# Fitting a helical minibinder to a Crp/Fnr family regulator

How does a small protein grip a surface where greasy side chains lie beside hydroxyls, backbone groups and charges? Covering nonpolar atoms releases ordered water, but burying a polar group costs energy unless it finds a partner. A mostly helical site on a Crp/Fnr family transcriptional regulator poses this problem to a 64-residue, three-helix minibinder.

Target sequence: MTSLIDHQALLGCPLLEGLTVAQKEAFLADCTVHRFDAPTDILKQGEPTPVFYLIGRGRVEVIYLDKQGNAAVVHVADPGEVLGEVEGLSGTRCASTCRTLPDAIVLSATDELLFRHMPPRLIVRNTAAILQSRLTRDNELRAIAQFFSVEERLCIYLHQFTTDEHPEARLSQSYLAAMVGCSRQTINKLLGDLRREGIIELRRGAILVLDRERLKIDV

Starting binder: MNEEDKQEFFDLMEVAAKDPTPENNAKAFRQFKKVLLQALKEGDPALVEFFQDFEDELEERFER

Modelled complex:
Amino acid sequence: MTSLIDHQALLGCPLLEGLTVAQKEAFLADCTVHRFDAPTDILKQGEPTPVFYLIGRGRVEVIYLDKQGNAAVVHVADPGEVLGEVEGLSGTRCASTCRTLPDAIVLSATDELLFRHMPPRLIVRNTAAILQSRLTRDNELRAIAQFFSVEERLCIYLHQFTTDEHPEARLSQSYLAAMVGCSRQTINKLLGDLRREGIIELRRGAILVLDRERLKIDV
Amino acid sequence: MNEEDKQEFFDLMEVAAKDPTPENNAKAFRQFKKVLLQALKEGDPALVEFFQDFEDELEERFER
Repeated sequence: MTSLIDHQALLGCPLLEGLTVAQKEAFLADCTVHRFDAPTDILKQGEPTPVFYLIGRGRVEVIYLDKQGNAAVVHVADPGEVLGEVEGLSGTRCASTCRTLPDAIVLSATDELLFRHMPPRLIVRNTAAILQSRLTRDNELRAIAQFFSVEERLCIYLHQFTTDEHPEARLSQSYLAAMVGCSRQTINKLLGDLRREGIIELRRGAILVLDRERLKIDV
Repeated sequence: MNEEDKQEFFDLMEVAAKDPTPENNAKAFRQFKKVLLQALKEGDPALVEFFQDFEDELEERFER
């Protein structure tokens, strides 16, 4: 393990729930470590995957692509989350594209490696828990798309892509437009409005959130 | 979902719980992959039902 990996986040990975710390560390030690300095597609929608990934450092965007290639970010995964495990377990093709943000470290594993380290009952239970969490998230995203304006969706996503400790969203305005579902011109106008209100600052290749509380949308 | 495949999965899980050899674990895991694929092809309601049935079966078979 490199010293830059969030080891505590990996020990909290839901896929590994129910193992002792020593058992979790034995599994993680058998995983393959991958470093990505620049954004990289590690899973591609519609393609099979021979491995699944645990996030050790950085963040990974989960992206749905329509037939025209328009992109919507449906989740931003943090250290300790797993990606591609259901597709690997079931032999189905990736439901989404997973693209690392800059300076990411991920661990890859096969389903064979997983069952060498975990009893079947835990694998089934943990898979169920992960899928339940994803269904809840999908319902929330459907509600956002159905019930919130373009401006409100922009605020929601800027809040979701940042934390108090990491207030910078490294997203292009073209990508935001695709995610929110509007023109780039509209995103530019809305970002300008937020900037004038002192809520954000625009930087090259990034949006700095100055006041995350004012981005919160009450439902 | 194929009910015979689901019942075989529950049977193999019970064997692996009582006698957790690598062979028994591998059999249970392979059957899990088969029934998971069936549930995914049928959609979210079937997937939820499958995992609920598994939890119910845990109470009947594995907790006694």

Every structure here is computed, and every verdict on binding comes from a prediction about the interface, not from a measurement. Each mutant is made from, and compared with, the parent, meaning the best design so far. All mutations are in the binder. Residues numbered up to 64 are the binder's, and higher numbers are the target's.

## Helix 2 and its neighbors

In helix 2, K33 lies against the target's L89 and forms a salt bridge with D111, while D44 in helix 3 touches L135. What do K33S and D44E do together?

The mutant comes out far behind in the prediction, so the starting design remains the parent. S33 hydrogen-bonds to the L89 backbone, and E44 still touches L135. The salt bridge is gone, as are the contacts of M13 with V124 and F29 with I123. The damage may involve this wider loosening, but it cannot be assigned to either mutation.

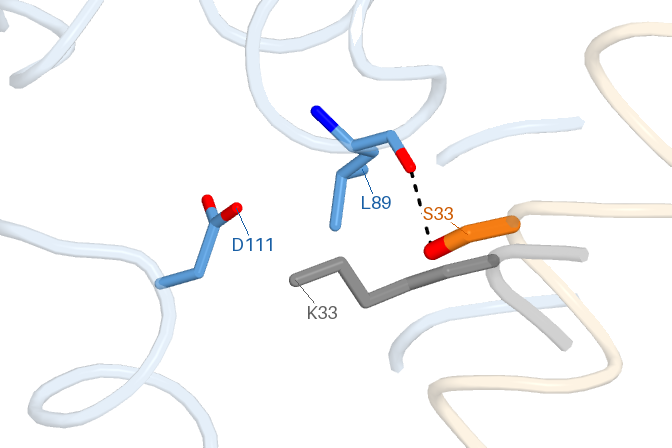
K33S beside L89 and D111, with the old side chain in gray, the new one in orange and target residues in blue. Each close-up shows one of several predicted models, with close polar atoms joined by dashes; the text goes by what most predictions agree on, which may be fewer bonds.

F29, in helix 2, rests against L89, D111, F115 and I123. How does F29M fare?

Predicted affinity increases, and this mutant becomes the parent. M29 keeps F115 and I123, leaves L89 and D111, and reaches P120, while K33 gains contact with F115. A flexible methionine probably fits this nonpolar patch more easily than a rigid ring that also abuts a carboxylate.

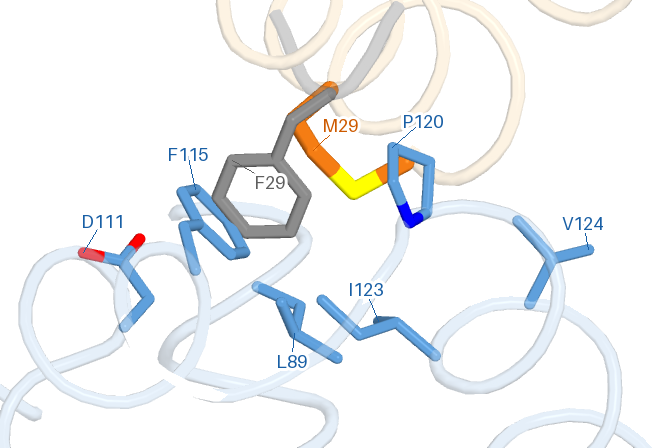
F29M among L89, D111, F115, P120, I123 and V124.

D44 still touches L135. What happens with D44E alone?

Predicted affinity is essentially unchanged, and the parent stays. E44 keeps the same contact, so an extra methylene seems to matter little. This casts suspicion on K33S in the first mutant, although that one also had F29.

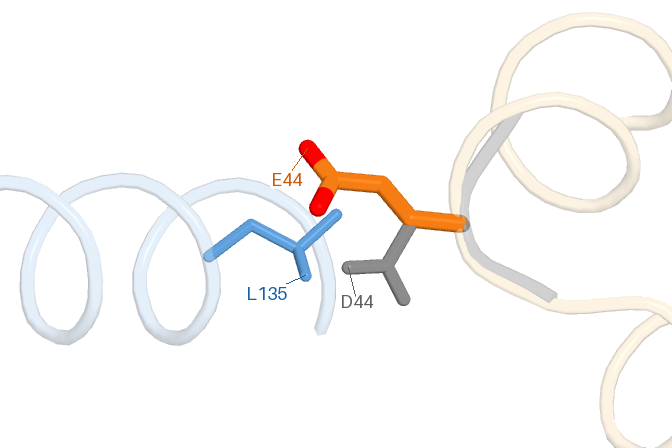
D44E next to L135.

F32, in helix 2, covers V124 and T127, and K33 now meets L89, F115 and D111. What is the effect of F32L with K33A?

The pair is predicted to destabilize the complex severely and is dropped. The mutant has no reliable modelled placement, so its contacts cannot be read. Both side chains shrink and a charge disappears, which plausibly leaves the interface underfilled, but their shares are unknown.

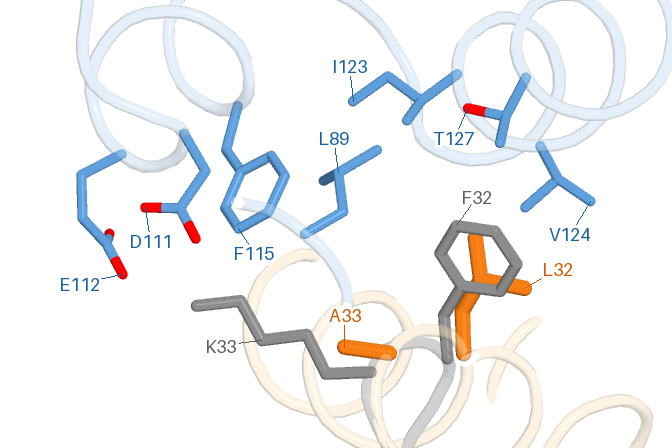
F32L and K33A overlaid on the parent's pose, near L89, D111, F115, V124 and T127.

Toward opposite ends of helix 2, N25 touches P120 and L40 touches V86. How do N25L and L40F perform?

Predicted affinity is much lower, and neither is kept. The binding arrangement becomes uncertain, leaving no contacts to explain the loss. Either the leucine or the larger ring could be a poor fit.

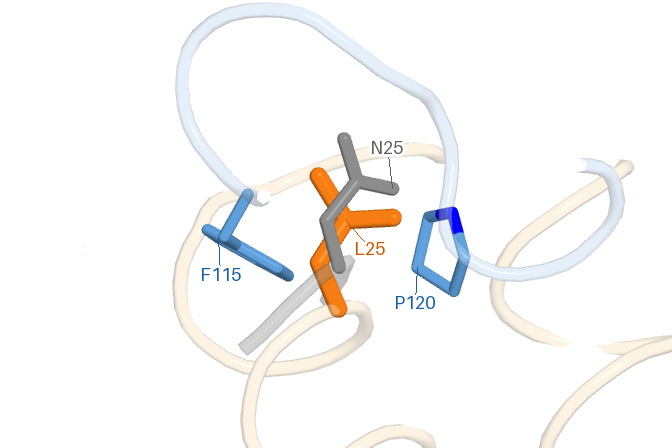
N25L near F115 and P120.

F32 sits on V124 and T127, and L58 in helix 3 leans on R121. What follows from F32D with L58Y?

This combination is predicted to be very harmful and is discarded. No dependable pose emerges. Burying a carboxylate against valine should be costly, making F32D the natural suspect, though the tyrosine may contribute.

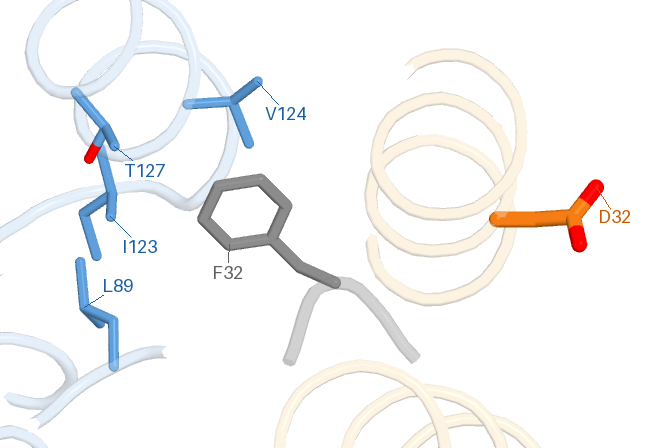
F32D overlaid on the parent's pose, with L89, I123, V124 and T127.

## Helix 3 and the edges of the site

E63, near the end of helix 3, pairs with R121 in the starting design but has no lasting target contact in the current parent. Does E63V matter?

It is predicted to be harmless but no help, so E63 stays. Valine makes no lasting contact either, which probably explains the indifference.

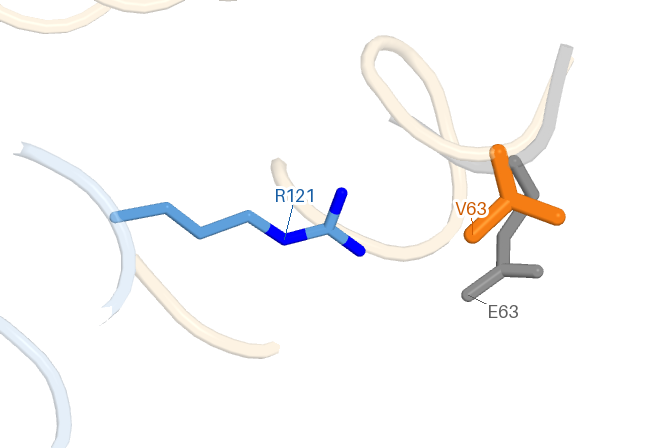
E63V in the vicinity of R121.

D44 touches L135, whereas F62 in helix 3 has no consistent partner on the target. What do D44F and F62E bring?

The mutant comes out level in the prediction and is not adopted. F44 contacts L135, and E62 forms a salt bridge with R121. Both pairings look favorable, but they may be too exposed to add much, or the mutations may offset each other.

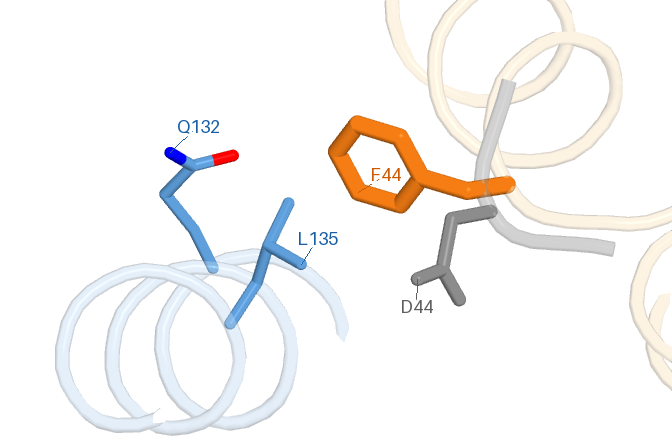
D44F beside Q132 and L135.

L40 contacts V86, and L47 in helix 3 contacts L131. How does the complex respond to L40E with L47F?

Predicted affinity decreases sharply, and the parent is retained. E40 leaves V86 to lie against T92 and hydrogen-bond with S90 and T92. F47 has no stable hold on the target, and M13 loses V124. The hydrogen bonds apparently cannot repay the lost nonpolar packing, whichever mutation costs more.

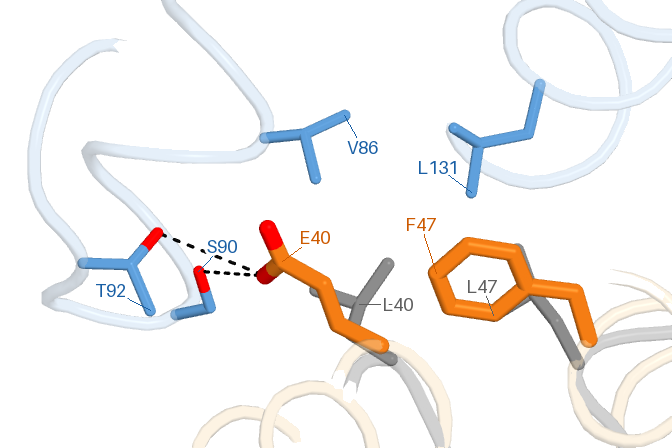
L40E and L47F with V86, S90, T92 and L131.

## Helix 2 from S90 to P120

K33 meets L89 and F115 and pairs with D111. One turn along, L37 only grazes S90 and T92. What about K33S with L37S?

The pair comes out ahead in the prediction, and both serines pass into the new parent. S33 hydrogen-bonds to the L89 backbone, and S37 settles against S90. Small polar side chains may let the helix nestle against this stretch, making up for the salt bridge. K33S also appears in the first mutant, which has F29, L37 and E44, so its value seems to depend on its surroundings.

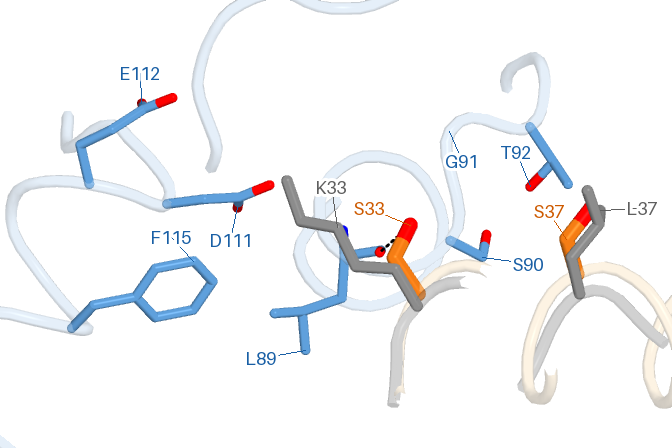
K33S and L37S facing L89, S90, G91, T92, D111 and F115.

A28, in helix 2, makes only glancing contact with P120. What does A28W do?

It is predicted to destabilize the complex strongly, so alanine stays. W28 reaches P120, I123 and V124, and new contacts join F32 to L89, F54 to R125, and S33 to the S90 backbone. However, M13 loses R121 and V124, and N25 loses P120. The bulky indole probably acts as a wedge that shifts the binder, so added contacts need not mean a better fit.

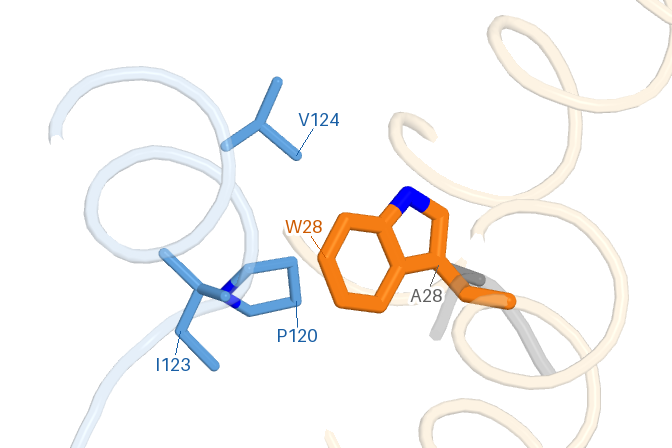
A28W against P120, I123 and V124.

N25 rests on P120 and S37 on S90. How do N25Q and the reversion S37L fare?

Predicted affinity is far lower, and both are set aside. The model settles on no trustworthy pose. Glutamine may be too long beside P120, or leucine may be unsuitable now that position 33 is serine.

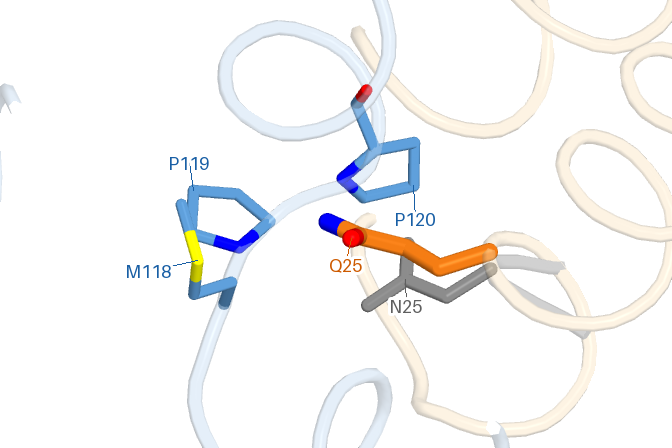
N25Q overlaid on the parent's pose, beside M118, P119 and P120.

S33 hydrogen-bonds to the L89 backbone, and L40 lies on V86. What is the result of S33K with L40F?

Predicted affinity holds about steady, and the parent is unchanged. K33 regains L89, F115 and the D111 salt bridge, F40 spreads over V86, S90 and T92, and S37 hydrogen-bonds to the S90 backbone. Lysine and serine both seem workable at position 33 here. Tolerance of F40 also points toward N25L as the problem in their earlier pairing, although the parents differ.

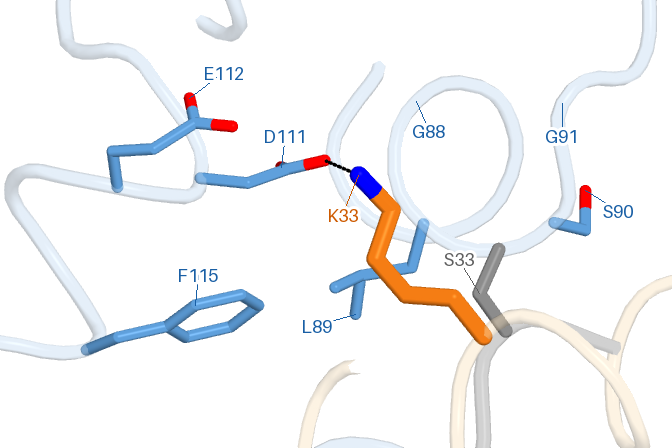
S33K near L89, S90, D111 and F115.

## Around R121 and the flanking contacts

In helix 3, D56 makes no regular target contact, while F62 lies against R121 in this parent. What do D56R and F62L do?

Together they are predicted to be helpful, and the mutant becomes the parent. R56 has no regular target contact either, and L62 only brushes R121. Meanwhile F54 gains contact with R121, and E59 forms a salt bridge with it. Removing the ring may let the arginine find better partners, while R56 may stabilize the acid-rich helix. Neither mutation can be credited alone.

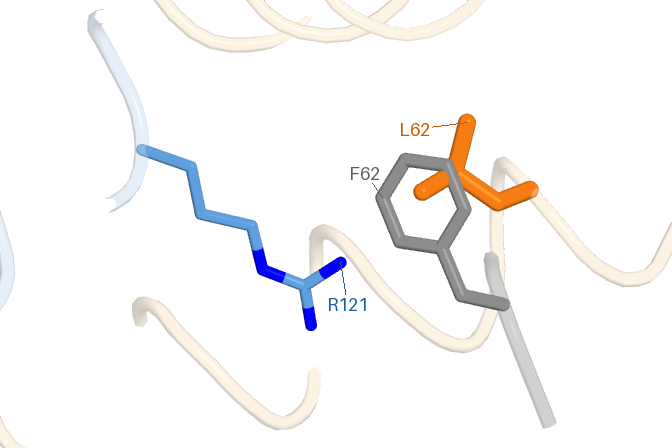
F62L next to R121.

S33 bonds to the L89 backbone, and L62 is just within reach of R121. What comes of S33N with L62F?

Predicted affinity drops steeply, so the parent stands. N33 keeps the hydrogen bond and adds contact with S90, and F62 returns to R121. Yet A28 loses P120, F51 loses V124, and F54 loses R121. The larger side chains may nudge the binder away from its central contacts.

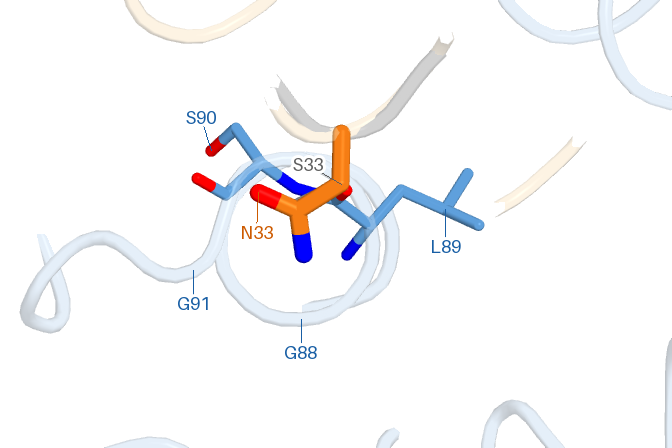
S33N alongside G88, L89, S90 and G91.

M13, in helix 1, spans P120, R121 and V124, and S33 has its bond to the L89 backbone. How do M13Y and S33I compare with the parent?

They come out far behind in the prediction and are rejected. The pose is too uncertain to interpret. Isoleucine cannot make serine's side-chain hydrogen bond, and tyrosine may not fit methionine's space, so either could be responsible.

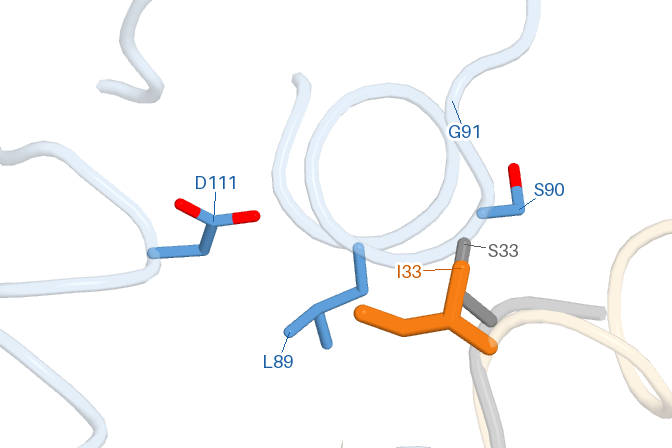
S33I near L89, S90, G91 and D111.

M1, at the binder's N-terminus, has no persistent target contact, and V48 in helix 3 skims L135. What changes with M1V and V48I?

Predicted affinity hardly moves, and neither is carried forward. V1 remains unengaged, I48 meets L135 more fully, and the salt bridge between E59 and R121 disappears. A small gain may cancel a small loss, or both may matter little.

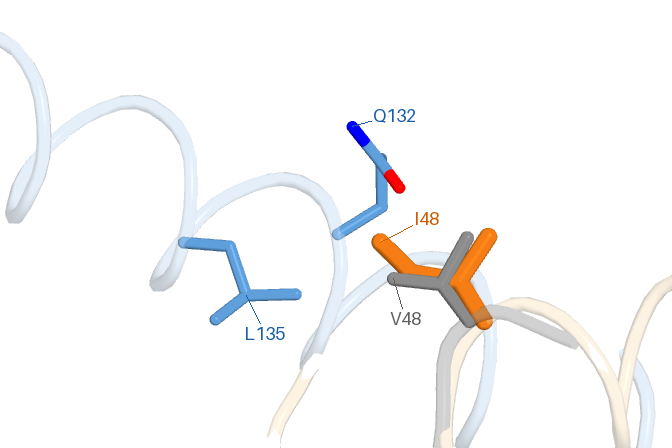
V48I beside Q132 and L135.

M13 reaches across P120, R121 and V124. What does M13V do by itself?

Predicted affinity is lower, so methionine stays. V13 retains only R121, L62 moves onto that arginine, and E59 loses its salt bridge. The short, branched valine probably cannot reach the nonpolar surface that methionine covers.

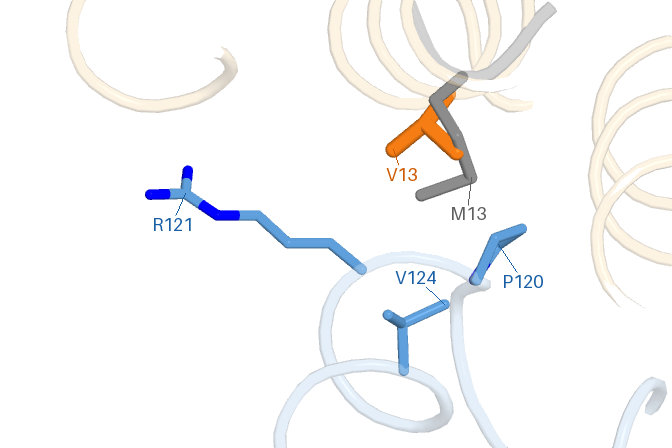
M13V with P120, R121 and V124.

## What this target wants

The best design carries F29M, K33S, L37S, D56R and F62L. Its predicted affinity is much higher than that of the starting binder, and its interface is modelled with confidence.

Final binder: MNEEDKQEFFDLMEVAAKDPTPENNAKAMRQFSKVLSQALKEGDPALVEFFQDFERELEERLER

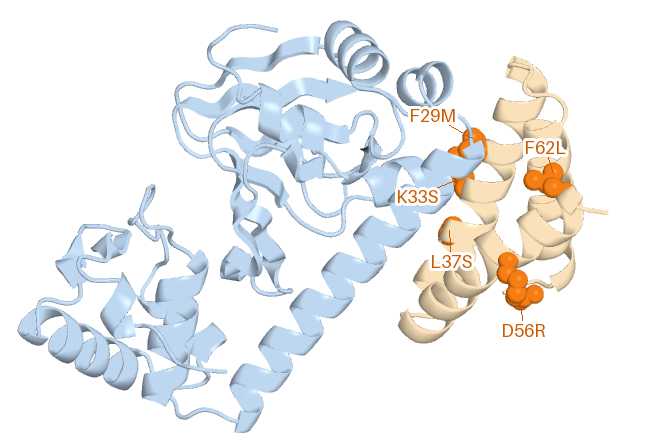
The final complex, with the target in pale blue, the binder in pale orange and side chains that differ from the start as orange spheres.

The predictions favor a closely fitted nonpolar center. The binder's F9, M13, F32, F51 and F54 surround the target's V124, with F32 extending to T127 and F51 to A128 and L131. Single mutations support methionine over valine at 13, methionine over phenylalanine at 29, and alanine over tryptophan at 28, all close to P120. Keeping F32 and N25 also looks prudent, though the evidence comes only from double mutants.

Along L89 and S90, the predictions favor serines at 33 and 37 beside the nonpolar L36, with lysine a workable alternative at 33 in a mutant that also has F40. Position 40 appears to suit a hydrophobic side chain that covers V86. Around R121, the best design combines packing from F54 and L58 with salt bridges from E55 and E59, alongside the jointly introduced R56 and L62. Positions 1, 44, 48 and 63 seem permissive, with little to gain from the changes tried.

The predictions argue against bulk at 28, shortening at 13 and, less directly, acids at 32 or 40 and asparagine or isoleucine at 33. Above all, they disfavor gaining a local contact at the expense of the packing around P120 and V124.